Student: The target is the lactose/cellobiose-specific IIB subunit of the PTS system from Lactobacillus iners.

Target sequence: MNKKVTIACTTGLSASILVTKIKQLITDDAITIESTTASQIADIIKQQKTDLLLLAPQLAYLRDQVNELILQKSNNKILVRYISIDLYSQLNANQTLEQIKKIL

Starting nanobody, numbered sequentially: QVQLVESGGGLVRPGGSLRLSCAASGSISGINSMGWYRQAPGKQRELVARILFLGTTKYADSVKGRFTISRDNAKNAVYLQMNSLKPEDTAVYYCNARLGPGGVYDYWGQGTQVTVSS

Backbone model:
């Protein structure tokens, strides 16, 4: 039951910090987590490279474009969610991981 | 503030090709889309091609099949490959970037001249 989670922000820096913190909390092999940049989102969606794509709140301006890409493939199974401003501004790894578990 | 630097214009014979480049720098966070407009003397500026940050494109009818817009998001650059050029394509070509939700803020380059003539 290994699920892949990808966290994206504009440049990838804050997402990589959050991912590093979350990796320290993962105690089993149910979740693999990685970070990426906004520039890679289109390829990740088109190639279905992850099970859950979490987008930093600064990427909400891309919401319509993200939705359009998902609809281009009728069988696209990627889950896309946005991390709340409160959790992301604090890089709250514990609560972000708990939200990931609720989604998956 | 966003700065846009165009290059690649010039003089070319009918049927020829040119590739325009535009690089964005400065406060480039939140680029929603980039595109090319053109303006011939005595005419209104018109859209040529636009590409959204995530890749969807739009073209003016007069250039479909001849021009291709592409981008490199890591470099914040956009390119316009112009093939089968006609005298009617003669114009100053302007790079445009739109930022923010709904593309509310516009930024423009200085323009590059494209001349299609025998």
């Amino acid at each position: 039951m290994n699920k892949k989670v990808t966290i994206a922000c504009t440049t990838g820096l804050s997402a990589s910090i959050l991912v590093t913190k979350i990796k320290q909390l993962i105690t089993d092999d149910a979740i693999t987590i990685e970070s990426t940049t906004a520039s890679q989102i289109a390829d990740i969606i088109k190639q279905q490279k992850t099970d859950l794509l979490l987008l930093a709140p600064q990427l909400a301006y891309l919401r319509d474009q993200v939705n359009e890409l998902i609809l281009q493939k009728s069988n696209n199974k990627i889950l896309v969610r946005y991390i709340s401003i409160d959790l992301y501004s604090q890089l709250n790894a514990n609560q972000t991981l708990e939200q990931i578990k609720k989604i998956l | 503030q966003v700065q846009l630097v165009e290059s690649g214009g010039g003089l070319v014979r009918p049927g020829g090709s040119l590739r325009l480049s535009c690089a964005a720098s400065g406060s480039i966070s939140g680029i929603n889309s980039m595109g090319w407009y053109r303006q011939a003397p005595g005419k209104q500026r018109e859209l040529v091609a636009r590409i959204l940050f995530l890749g969807t494109t739009k073209y003016a009818d007069s250039v479909k099949g001849r021009f291709t817009i592409s981008r490199d998001n890591a470099k914040n650059a956009v390119y316009l490959q112009m093939n089968s050029l006609k005298p009617e394509d003669t114009a100053v070509y302007y790079c445009n970037a739109r930022l923010g939700p709904g593309g509310v803020y516009d930024y423009w380059g200085q323009g590059t001249q494209v001349t299609v003539s025998s």

Tutor: All the structures and binding effects we discuss are computed rather than measured.

Student: Is Leu54→Asp + Gly100→Leu in the nanobody bad news for binding?

Tutor: Yes, predicted binding suffers badly. In CDR2, Leu54 rests against the target's Ile41, Ala42, Gln65, Val66 and Leu69, while Gly100 in CDR3 only grazes the target's Tyr61. The variant has no reliable placement. Putting a charge into that mostly greasy patch is plausibly costly, but this step cannot separate the two edits. The starting design stays as our reference.

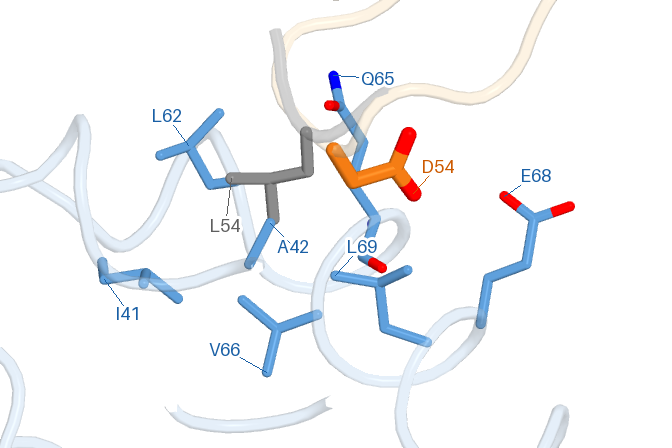
Leu54→Asp laid onto the earlier pose near target Ile41, Val66 and Leu69, with the old side chain gray, the new one orange and target residues blue. In every panel, a dashed line is a polar contact in that particular model; some don't hold up in repeat predictions, and the text doesn't count them.

Student: Relative to the reference, would Leu52→Ser be expected to raise or lower binding?

Tutor: Lower it, most likely. Leu52, also in CDR2, leans on the target's Gln65, and with serine the model finds no convincing binding position. A small polar side chain probably cannot cover the glutamine as leucine does. Leu52 stays.

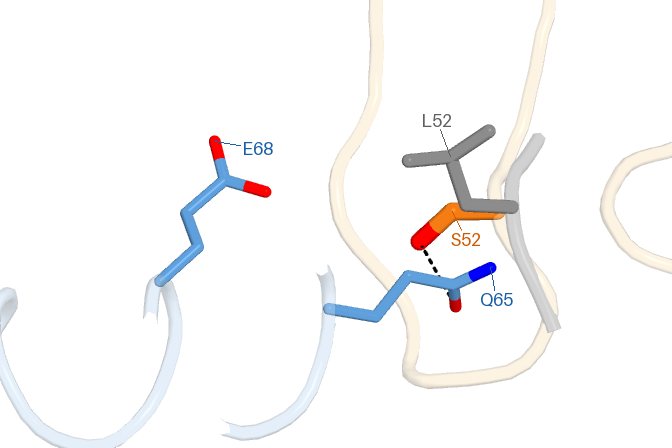
Leu52→Ser beside target Gln65 and Glu68.

Student: What is the verdict on Gly30→Tyr: tighter, looser or the same?

Tutor: Tighter, by prediction. Gly30 in CDR1 has no side chain and hardly reaches the target's Tyr61. Tyrosine lies against both that residue and the target's Gln58, so the gain presumably comes from a broad ring covering surface that glycine leaves open. This becomes the reference.

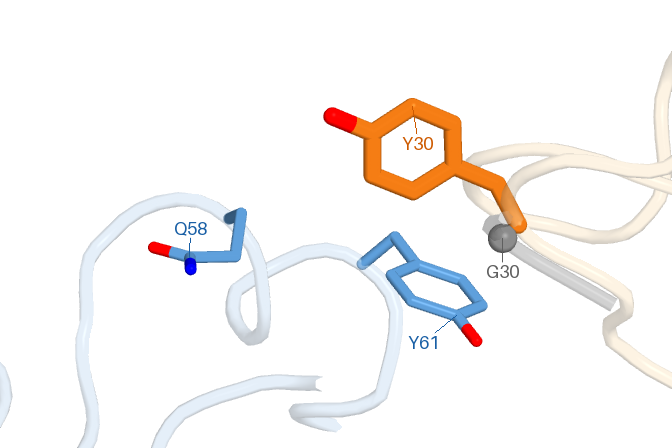
Gly30→Tyr beside target Gln58 and Tyr61.

Student: Is binding impaired by Asn32→Tyr?

Tutor: Not at all; it is predicted to be enhanced. Asn32 in CDR1 hydrogen-bonds to the target's Gln65 through both backbone and side chain. Tyrosine keeps the backbone bond, packs against the target's Tyr61, Asp64 and Gln65, and hydrogen-bonds to Asp64. A ring with a polar tip seems well suited to this mixed aromatic and polar surface. The reference now carries Tyr30 and Tyr32.

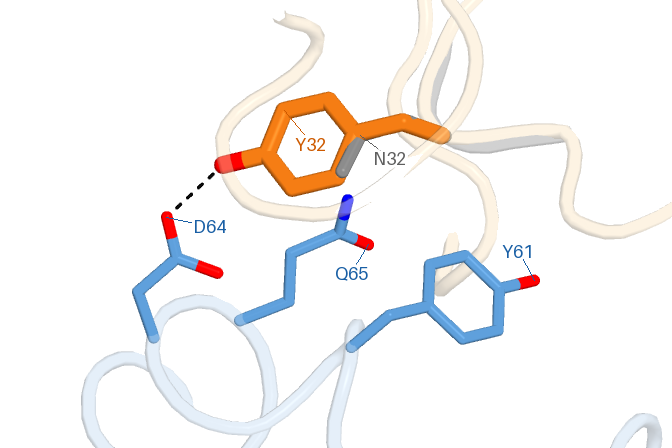
Asn32→Tyr among target Tyr61, Asp64 and Gln65.

Student: Does Pro101→Ile spell trouble for binding?

Tutor: No, the predicted effect is neutral. Proline and isoleucine at this CDR3 position both touch the target's Tyr61, so one nonpolar contact appears to stand in for another. The binder's Thr56 also settles against the target's Glu68, without a clear benefit. The reference keeps Pro101.

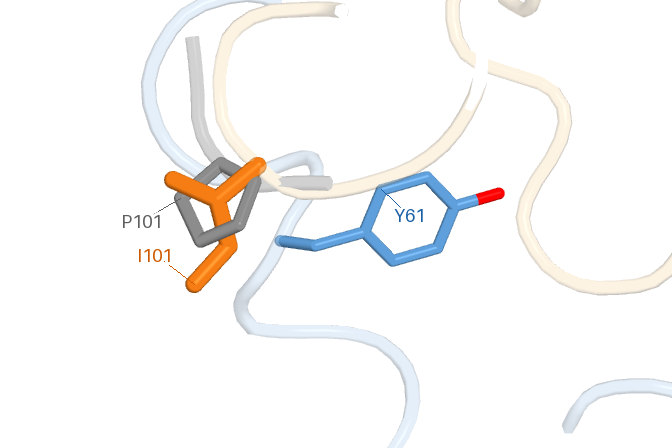
Pro101→Ile beside target Tyr61.

Student: Would you expect Tyr32→Asp to raise or lower binding?

Tutor: Lower it, most likely. Aspartate still hydrogen-bonds to the target's Gln65, but the ring's packing and the bond to Asp64 are gone. It also brings a negative charge near that acidic target residue, which may add to the cost. A contact between framework Asn73 and the target's Ser39 does not make up the difference, and Tyr32 stays.

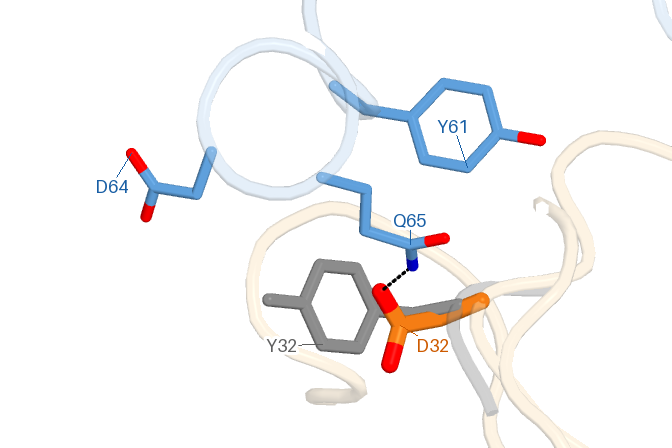
Tyr32→Asp among target Tyr61, Asp64 and Gln65.

Student: And Tyr30→Val + Gly102→Phe: tighter, looser or the same?

Tutor: Much looser, in the model. Valine still touches the target's Tyr61, though it offers less surface than tyrosine. Gly102 in CDR3 skims the target's Tyr61 and Asp64, whereas phenylalanine finds no lasting partner, and the binder's Pro101 loses Tyr61 too. Replacing a flexible glycine with a bulky residue might disturb the loop, but either edit could be responsible. Neither is kept.

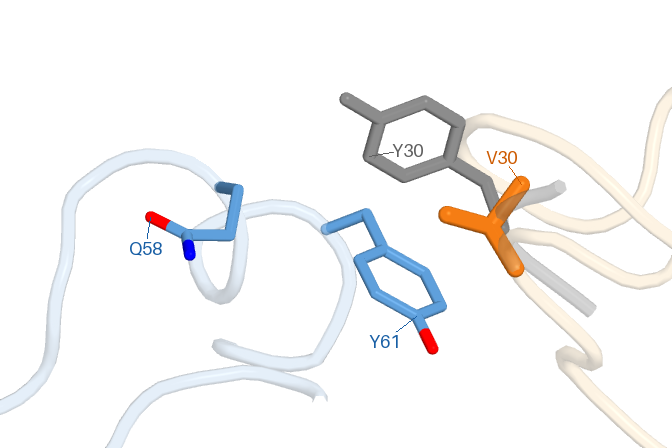
Tyr30→Val beside target Gln58 and Tyr61.

Student: Does Pro101→Asn impair binding?

Tutor: No, predicted binding is preserved. Asparagine rests on the target's Tyr61 just as proline does. Since a polar side chain serves about as well as proline or isoleucine, this contact seems undemanding about chemistry. The reference is unchanged.

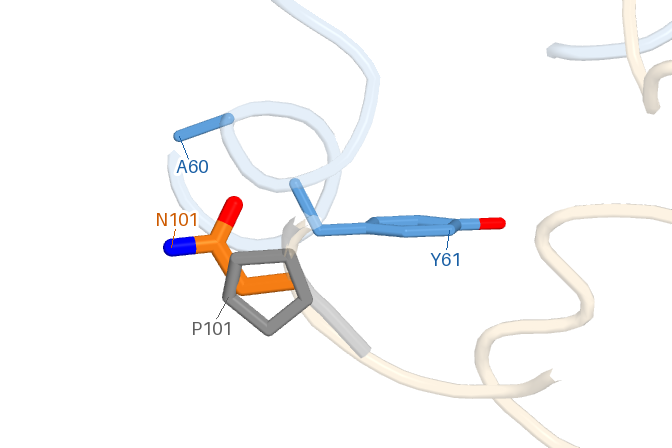
Pro101→Asn near target Ala60 and Tyr61.

Student: Is Tyr30→Met + Pro101→Met bad news?

Tutor: No, it is neutral news for computed binding. Both methionines take over their predecessors' contact with the target's Tyr61. That suggests position 30 need not be aromatic, and that a long, flexible nonpolar chain can serve, at least in this pairing. With nothing gained, the reference holds.

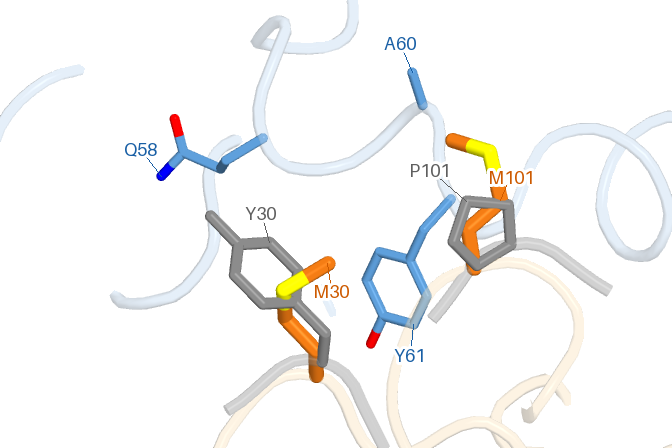
Tyr30→Met + Pro101→Met near target Gln58, Ala60 and Tyr61.

Student: Against the reference, should Leu54→Ala raise or lower binding?

Tutor: Lower it sharply, the prediction says. Leucine fills the space between the target's Ile41, Gln65, Val66 and Leu69, and with alanine the nanobody can no longer be placed with confidence. This edit comes alone and adds no charge, so losing nonpolar bulk here appears enough to undermine the interface. Leu54 stays.

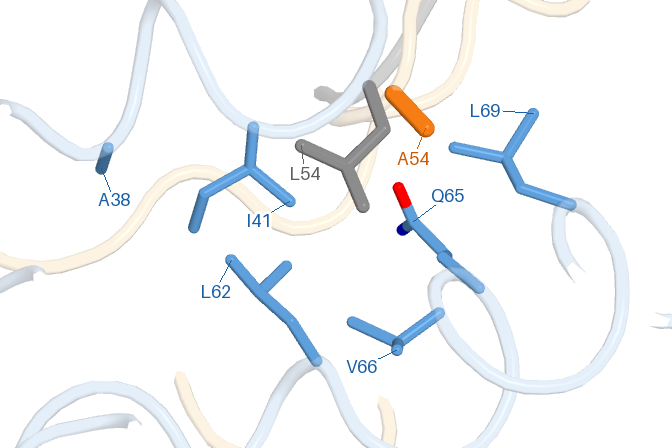
Leu54→Ala laid onto the earlier pose near target Ile41, Gln65, Val66 and Leu69.

Student: How do you judge Tyr32→Arg + Gly100→Met: tighter, looser or the same?

Tutor: Looser, as modelled. Arginine forms a salt bridge with the target's Asp64, packs on Tyr61 and hydrogen-bonds to its backbone, and keeps the backbone bond to Gln65. However, tyrosine's packing on Asp64 and Gln65 disappears, and Met100 makes no stable contact. The binder's Ile31 also loses its backbone bond to Tyr61, and Pro101 loses its hold on that residue. The blame cannot be divided, but a new salt bridge evidently does not guarantee a better design. Both edits are dropped.

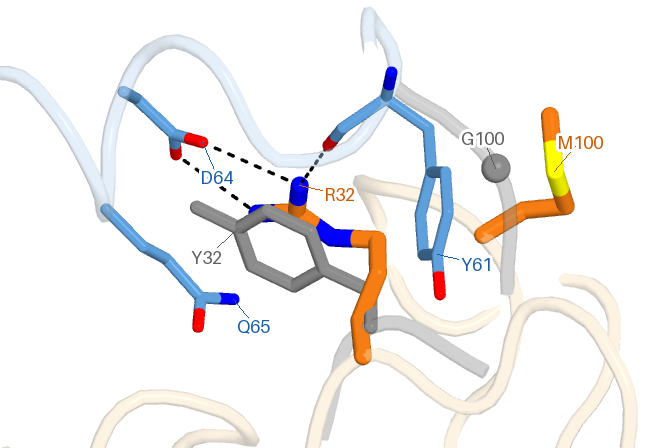
Tyr32→Arg + Gly100→Met near target Tyr61, Asp64 and Gln65.

Student: Is binding impaired by Tyr30→Val + Ile31→Phe?

Tutor: Yes, it is predicted to be impaired. Val30 touches the target's Tyr61 and gains a backbone hydrogen bond to it, but Phe31 lacks the one Ile31 makes and has no consistent contact. The binder's Pro101 slips off Tyr61, while its Phe53 and Leu54 pick up the target's Ser39 and Ala42. That hints at a shifted fit. Both variants with Val30 fare worse, though neither isolates it. The reference stands.

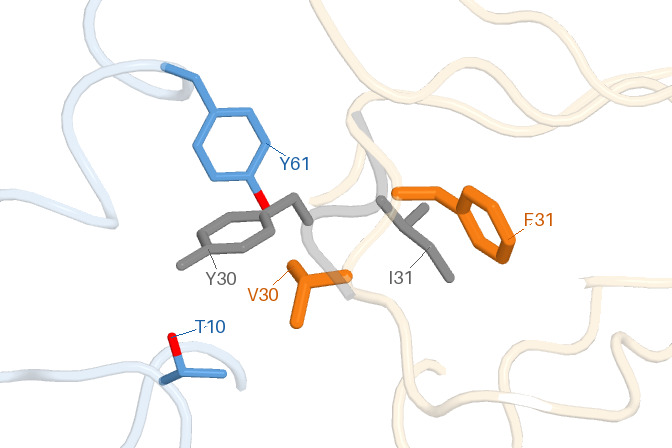
Tyr30→Val + Ile31→Phe near target Thr10 and Tyr61, with the old binder laid onto the new pose.

Student: Is Gly102→Asn bad for binding?

Tutor: No, it is expected to make little difference. Glycine is only marginally in touch with the target's Tyr61 and Asp64, and asparagine just brushes Asp64. The position seems peripheral and able to accept a modest polar side chain. The reference keeps glycine.

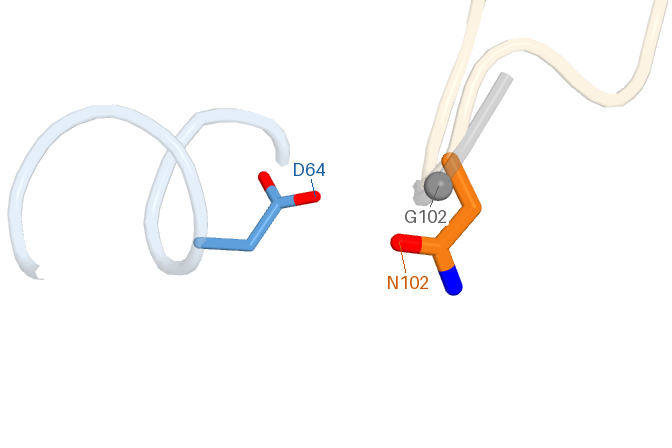
Gly102→Asn near target Asp64.

Student: Which way would Tyr32→Asn + Leu52→His be expected to move binding?

Tutor: Down, and by a lot. No dependable arrangement of the complex emerges. Returning to Asn32 gives up the ring that lies across the target's Tyr61, Asp64 and Gln65, while histidine replaces the leucine on Gln65 with something more polar and rigid. Earlier steps favor tyrosine over asparagine, but the share due to histidine is unknown. Neither edit is carried forward.

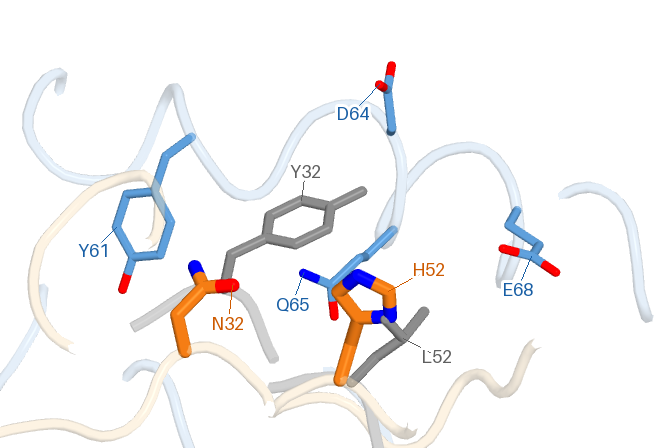
Tyr32→Asn + Leu52→His near target Tyr61, Asp64, Gln65 and Glu68.

Student: Your verdict on Leu54→Met: tighter, looser or the same?

Tutor: About the same, by prediction. Methionine reproduces leucine's contacts with the target's Ile41, Gln65, Val66 and Leu69, including the backbone bond to Gln65, and the neighboring binder residue Phe53 adds a contact with the target's Ser39. Set beside alanine and aspartate, this suggests the patch needs a sizeable hydrophobic side chain and allows some freedom of shape. The reference retains leucine.

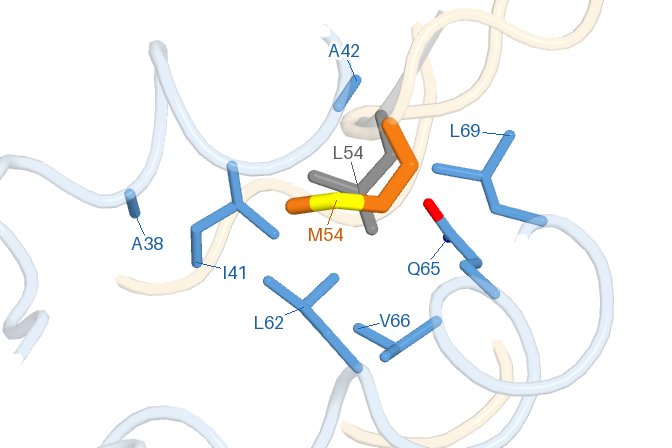
Leu54→Met among target Ile41, Ala42, Gln65, Val66 and Leu69.

Student: Does binding suffer with Pro101→Leu?

Tutor: No, it holds steady in the model. Leucine keeps the contact with the target's Tyr61, and the binder's Thr56 again meets the target's Glu68. As with isoleucine, the extra hydrophobic bulk brings no evident advantage, so the reference remains as it is.

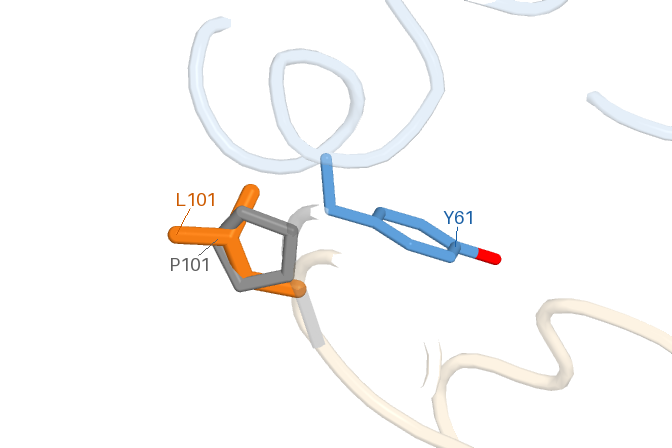
Pro101→Leu beside target Tyr61.

Student: Is Thr56→Ile + Pro101→Ile bad news for binding?

Tutor: No, good news: predicted binding rises. Thr56 in CDR2 scarcely reaches the target's Glu68, Leu69 and Gln72, whereas isoleucine packs against Gln65, Glu68 and Leu69. The binder's Lys58 also gains a salt bridge to Glu68, and Ile101 keeps the Tyr61 contact. Because Pro101→Ile alone is neutral on this same reference, the gain probably comes from adding Ile56, whose larger nonpolar side chain can cover more of the target's helix. Both edits are kept.

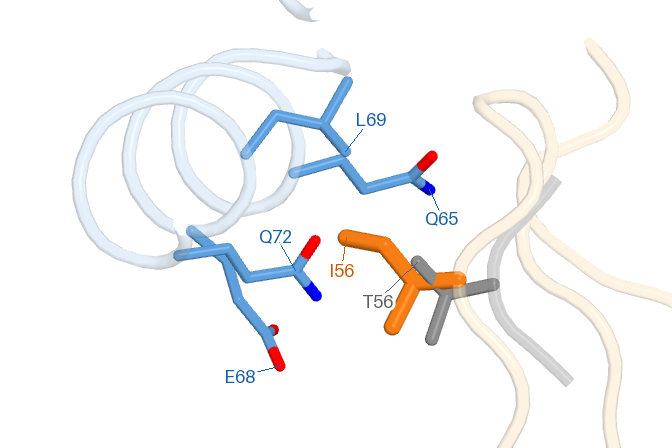
Thr56→Ile near target Gln65, Glu68, Leu69 and Gln72.

Student: Which design comes out best overall?

Tutor: That last one, combining Gly30→Tyr + Asn32→Tyr + Thr56→Ile + Pro101→Ile. It is predicted to bind far better than the start, with a confidently modelled interface.

Final sequence: QVQLVESGGGLVRPGGSLRLSCAASGSISYIYSMGWYRQAPGKQRELVARILFLGITKYADSVKGRFTISRDNAKNAVYLQMNSLKPEDTAVYYCNARLGIGGVYDYWGQGTQVTVSS

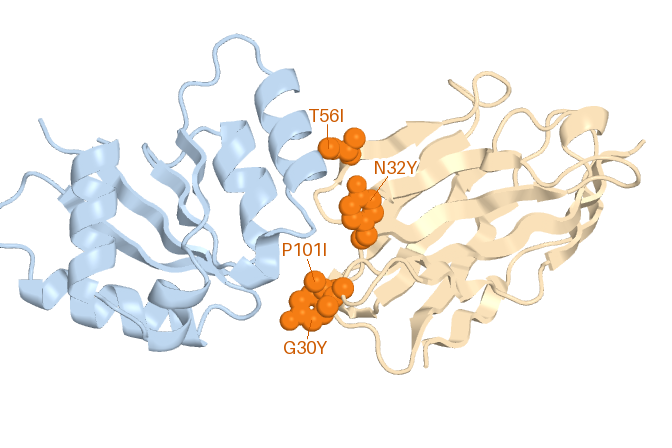
The whole final complex, with the target pale blue, the binder pale orange and the side chains that differ from the start as orange spheres.

Student: So what does this target want from a binder?

Tutor: The predictions favor covering two neighboring areas. One is the helical surface around the target's Ile41, Gln65, Val66 and Leu69, which takes hydrophobic side chains from CDR2: leucine or methionine at 54, leucine at 52 and isoleucine at 56. The binder's Phe53 lies on the target's Ala38 and Leu62, and its Lys58 pairs with Glu68, though neither is varied here. Backbone hydrogen bonds from binder positions 32, 53 and 54 converge on the target's Gln65.

The other is the target's Tyr61, in a loop, where the predictions favor a large side chain at binder position 30, tyrosine or perhaps methionine, with tyrosine at 32 and Ile31's backbone bond intact. Tyr32's bond to Asp64 is absent from the final model, so its packing may matter more. Position 101 accepts varied chemistry.

The predictions argue against alanine at 54, serine at 52, and aspartate or asparagine at 32. Aspartate at 54, histidine at 52, arginine at 32, valine at 30, phenylalanine at 31 and bulky replacements for Gly100 or Gly102 also call for caution, though each appears only alongside another edit.